# Fitting a nanobody to a MoaF-related protein from Sinorhizobium psoraleae

This site on the MoaF-related domain-containing protein from Sinorhizobium psoraleae posed a problem of mixed chemistry. Its strands and loops placed isoleucine, leucine and proline beside arginine, lysine and glutamate. Covering nonpolar groups generally helps binding, but doing so can strip water from neighboring charges, which then need partners.

Target sequence: MTANNVQAIREGSILSYEWTEGGFTGNVYEVTLLPKGKLTWRGLEGSESGQSAIEDQVTVREVAPGVTQVAWLESVGYTVNLIIVPGEGRVFGLVTNGTEFYPHAGKLREVR

Starting nanobody (VHH): EVQLVESGGGLVQAGGSLRLSCVASGITISNDVLAWYRQPPGNERDWVATIAREELFYADSVKGRFTVSRDNAKNTLYLQMNSLEPEDTATYYCWDRDNGIWGQGTLVTVSS

All structures and outcomes here were computed, and none was measured. Numbering runs sequentially along each chain and does not follow an antibody scheme. Each step was made on, and compared with, the best design so far, called the reference. All substitutions were in the nanobody, and target residues are labelled as such.

## 1. V33→Q + R97→D + D98→R

Predicted affinity increased with V33→Q + R97→D + D98→R, and this became the reference. In CDR1, V33 had only grazed target T40, whereas Q33 lay against it and formed a hydrogen bond.

In CDR3, R97 had hydrogen-bonded to target T40 but held a positive charge beside target R42. D97 made a salt bridge with that arginine, though it sat near the like charge of target E30. R98 rested against target R42, and both CDR3 positions lost their backbone hydrogen bonds to it. Elsewhere, framework R45 was no longer near the like charge of target R112, while E44 and W95 lost contact with target Q7 and E30, respectively.

Better charge matching plausibly helped, but no single substitution could be credited.

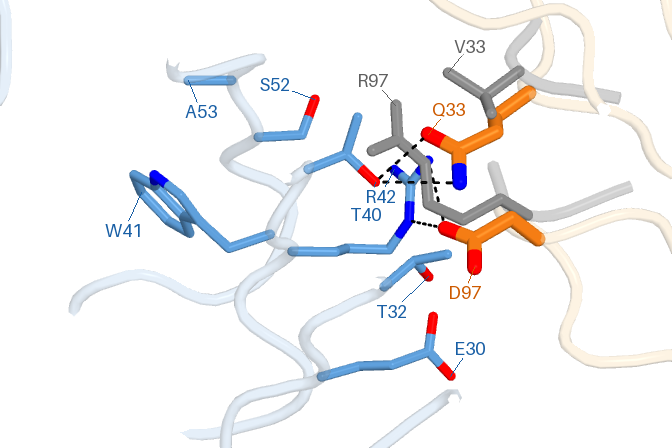
R97→D and V33→Q near target E30, T40 and R42, with old side chains in gray, new ones in orange and target residues in blue. Here and below, any dashes link polar atoms that lie close in one sampled model; only those that persist from model to model count as bonds in the text.

## 2. W95→M

W95→M gave a far poorer predicted binder and was discarded. In the reference, this CDR3 tryptophan lay against target I14 and R112. The variant could not be placed reliably, so its contacts were unknown. A thin, flexible methionine probably could not replace the broad indole surface.

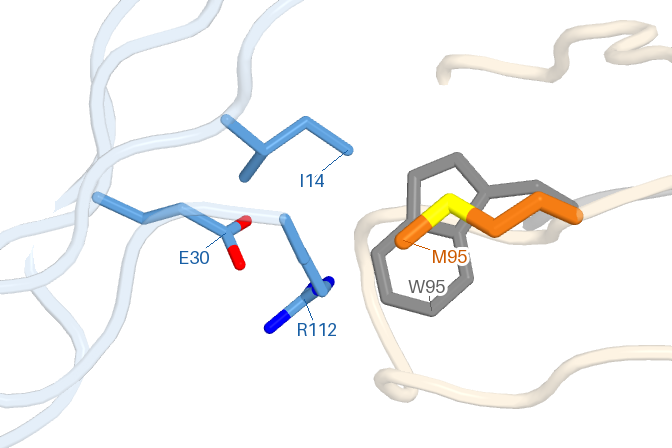
W95→M beside target I14, E30 and R112.

## 3. R53→K + Y58→D

R53→K + Y58→D, both in CDR2, was computed to be favorable, and the pair was carried forward. R53 had touched target I54 and hydrogen-bonded to the backbone of target S52. K53 lost that bond and settled against target A53 and I54. Position 58 only brushed target P35 before and after. These contacts did not clearly explain the gain.

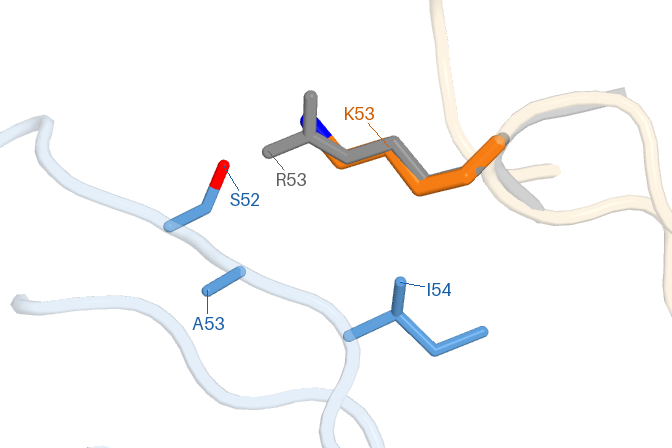
R53→K next to target S52, A53 and I54.

## 4. E55→D

With E55→D, predicted affinity decreased sharply, and the reference stayed. E55 in CDR2 had formed a salt bridge with target K38, and the variant had no dependable binding geometry. Aspartate keeps the charge but is one methylene shorter, which suggested that reach mattered here.

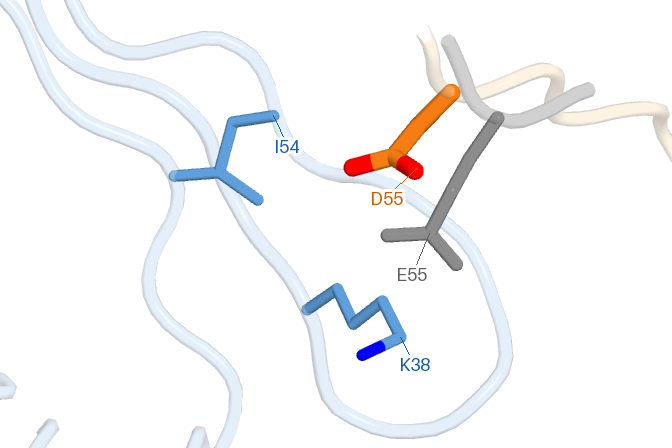
E55→D with target K38 and I54.

## 5. K53→L + F57→R

K53→L + F57→R was predicted to impair binding severely and was dropped. K53 had contacted target A53 and I54, while F57, also in CDR2, had covered target L34, P35, K38 and I54. No convincing complex emerged. Putting arginine on a largely nonpolar patch beside a lysine looked costly, although the leucine's effect could not be separated.

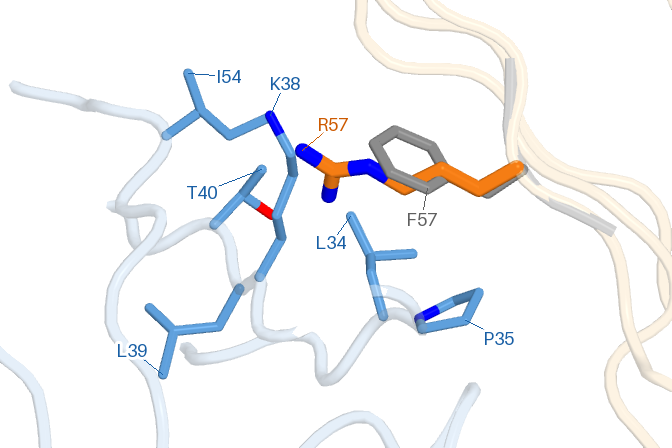
F57→R overlaid on the reference pose, near target L34, P35, K38 and I54.

## 6. T50→A + E55→R + F57→I

Predicted affinity was much lower for T50→A + E55→R + F57→I, so none was kept. These CDR2 positions had supplied a threonine contact with target L34, the salt bridge to target K38 and the phenyl ring's packing. The variant's placement was uncertain. Reversing the charge opposite a lysine could have hurt, as could shrinking either packing residue.

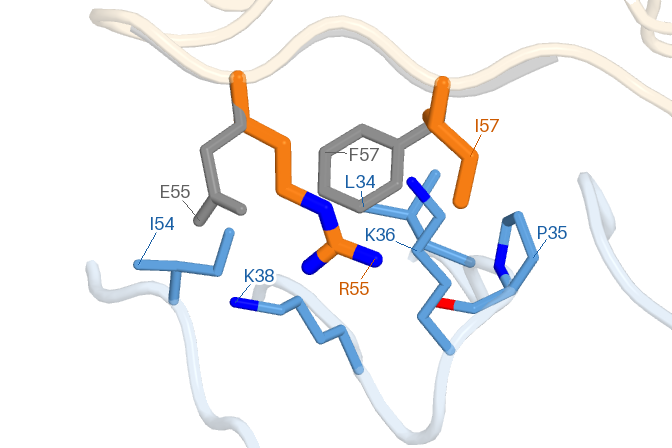
E55→R and F57→I superimposed on the reference pose, with target L34, P35, K38 and I54.

## 7. G100→S

G100→S left predicted affinity essentially unchanged and was not adopted. G100 in CDR3 had no consistent target contact, whereas serine hydrogen-bonded to target R42. The backbones of D97 and R98 also gained bonds to that arginine, but R98 stopped packing against it. Extra hydrogen bonds may have brought little because they displaced bonds to water and came with lost packing.

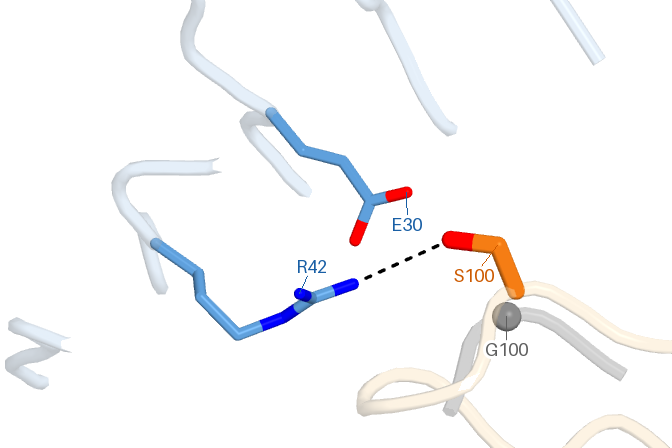
G100→S near target E30 and R42.

## 8. T50→D + K53→R

T50→D + K53→R was computed to be strongly unfavorable and was set aside. T50 had rested on target L34, and K53 on target A53 and I54, but the new contacts could not be assigned. Arginine had been accommodated at position 53 earlier, so suspicion fell on placing a charged aspartate against the target leucine.

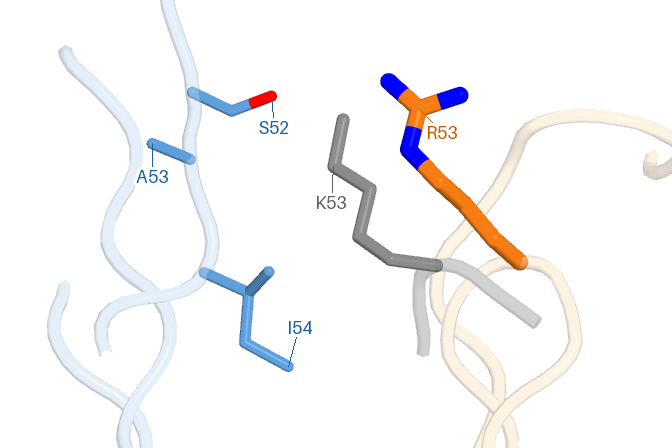
K53→R laid over the reference pose, beside target S52, A53 and I54.

## 9. F57→H

F57→H made a much poorer predicted binder, so phenylalanine stayed. No trustworthy arrangement was found for the variant. Histidine retains a flat ring but is smaller and more polar, which probably suited target L34, P35, I54 and the carbon chain of target K38 less well.

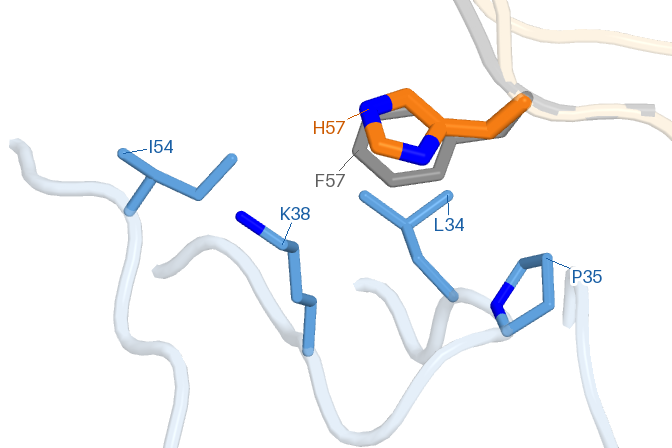
F57→H placed on the reference pose, among target L34, P35, K38 and I54.

## 10. F57→L + G100→S

Predicted affinity decreased greatly with F57→L + G100→S, leaving the reference in place. The variant lacked a reliable pose. Since G100→S alone had been neutral, leucine was the likely cause. Nonpolar character apparently was not enough to reproduce the phenyl ring's fit around target L34 and P35.

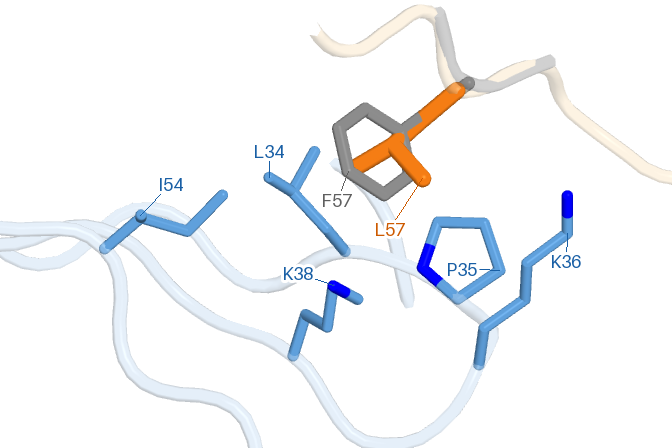
F57→L mapped onto the reference pose, near target L34, P35, K38 and I54.

## 11. E55→D + R98→F

E55→D + R98→F was predicted to impair binding heavily and was not retained. It altered the partners of target K38 and R42, and the resulting interface was unresolved. E55→D had already caused a large loss alone, so this step said little about phenylalanine at position 98.

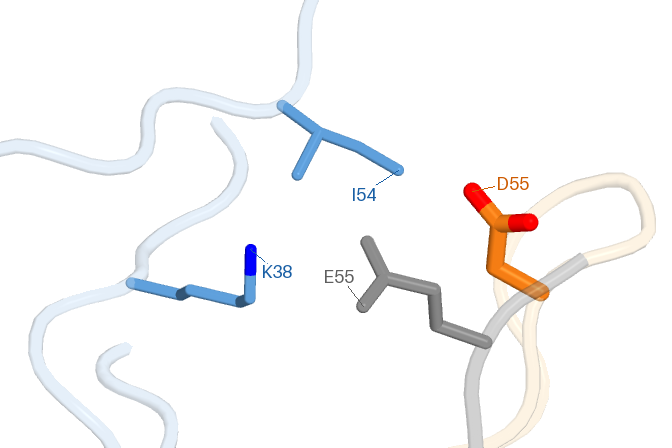
E55→D alongside target K38 and I54.

## 12. W95→E

W95→E had far lower predicted affinity and was rejected. Tryptophan had covered target I14 in the reference, and the variant gave no credible complex. Glutamate might have been repelled by target E30, but neutral methionine had also fared badly, making loss of the large ring the simpler inference.

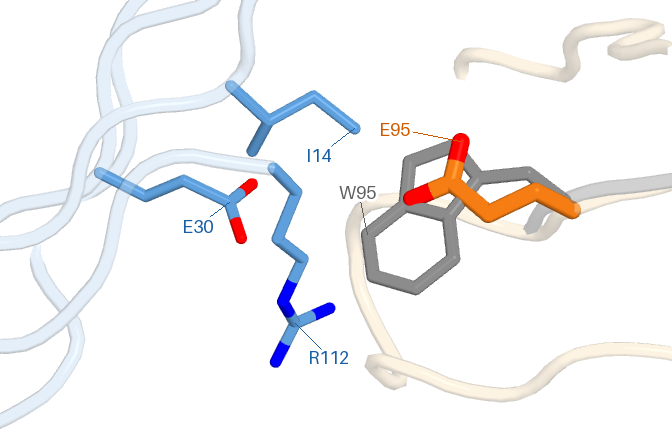
W95→E overlaid on the reference pose, with target I14, E30 and R112.

## 13. D97→Q + R98→Q

D97→Q + R98→Q was computed to be highly unfavorable, and the reference stood. D97 had paired with target R42 while R98 leaned against it. The glutamines' contacts could not be established. Losing the salt bridge may have outweighed any relief of repulsion from target E30, though either substitution could have been responsible.

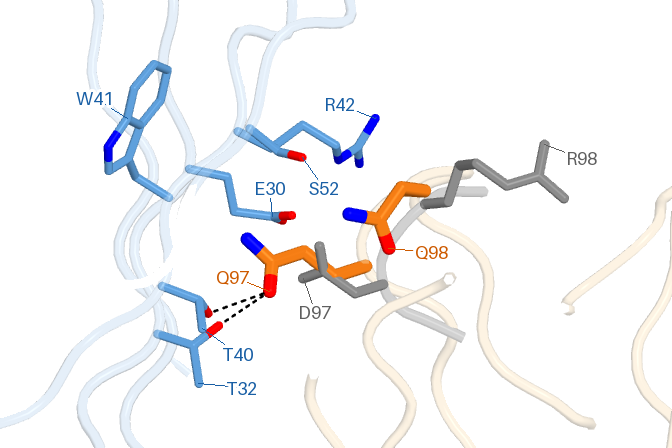
D97→Q and R98→Q near target E30, T40 and R42.

## 14. K53→Y

K53→Y produced a better predicted binder, which became the reference. Tyrosine kept the lysine's contacts with target A53 and I54 and extended to target T40. It also hydrogen-bonded to target S52 and the backbone of target A53. A rigid ring tipped with a hydroxyl seemed well matched to this partly polar, partly nonpolar surface.

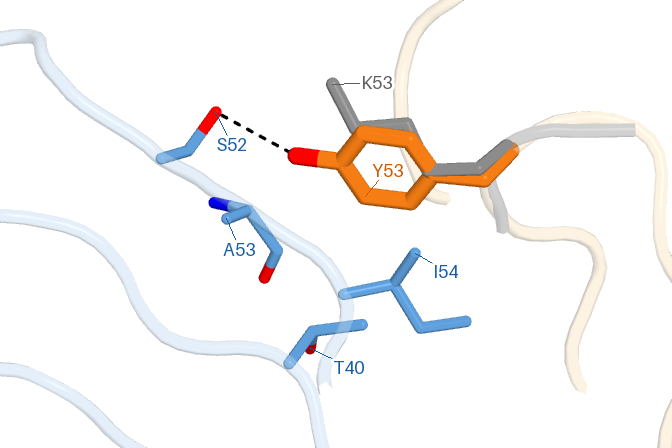
K53→Y with target T40, S52, A53 and I54.

## 15. E55→Y + R98→S

Predicted affinity was far lower after E55→Y + R98→S, and neither was carried forward. E55 had bridged to target K38, and R98 had lain along target R42. With no well-defined complex to inspect, the missing negative charge and the much shorter side chain at position 98 both remained plausible causes.

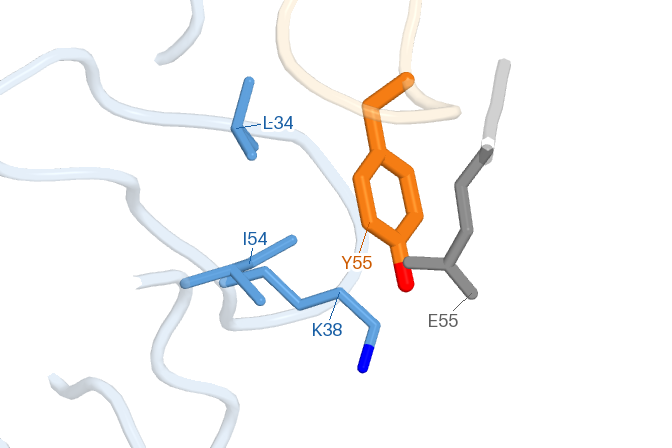
E55→Y near target L34, K38 and I54.

## 16. F57→Y

F57→Y was predicted to impair binding greatly, so the reference was kept. Only a hydroxyl was added to the ring that had covered target L34, P35, K38 and I54, yet the variant could not be positioned with confidence. That group may have lacked room or a hydrogen-bonding partner.

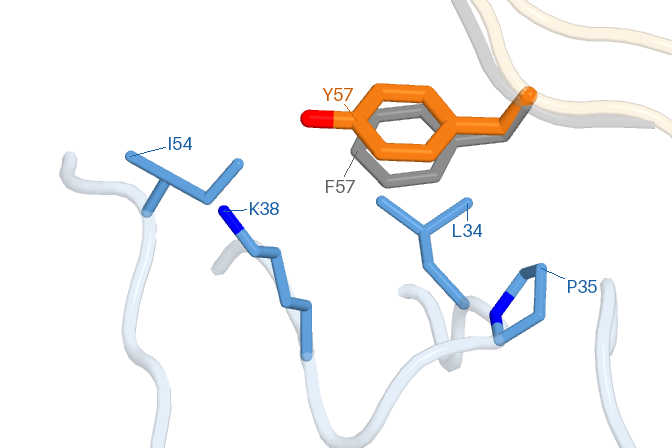
F57→Y superimposed on the reference pose, beside target L34, P35, K38 and I54.

## What the target wanted

The best design came from step 14 and was a far better predicted binder than the start. It carried V33→Q + R53→Y + Y58→D + R97→D + D98→R, and its interface was modelled with confidence.

Final sequence: EVQLVESGGGLVQAGGSLRLSCVASGITISNDQLAWYRQPPGNERDWVATIAYEELFDADSVKGRFTVSRDNAKNTLYLQMNSLEPEDTATYYCWDDRNGIWGQGTLVTVSS

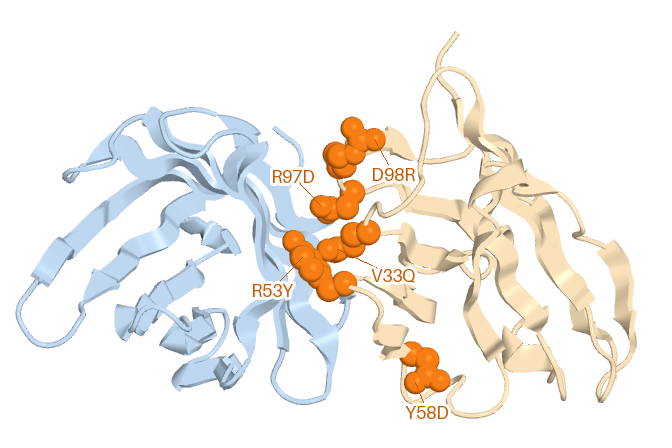
The whole final complex, with the target in pale blue, the nanobody in pale orange and side chains that differ from the start as orange spheres.

The predictions favored three specific aromatics: W95 against target I14 and R112, F57 on the patch around target L34 and P35, and Y53 combining packing with hydrogen bonds near target S52. They also favored acidic partners for basic residues, namely a full-length glutamate at position 55 for target K38 and, on evidence from combined substitutions only, D97 for target R42.

Polar Q33 on target T40, small uncharged T50 on target L34 and long R98 on target R42 accompanied these, though none was tested alone. The framework contributed contacts that were never varied: Y37 and W102 on target I14, W47 on target E11, G12 and P35, and a salt bridge from D46 to target R10.

The predictions argued against replacing the indole at position 95, shortening E55, or exchanging F57 even for a close relative. Less directly, they disfavored removing the negative charge at 55 or 97 and adding one at 50. Extra hydrogen bonds to target R42 alone brought no predicted gain.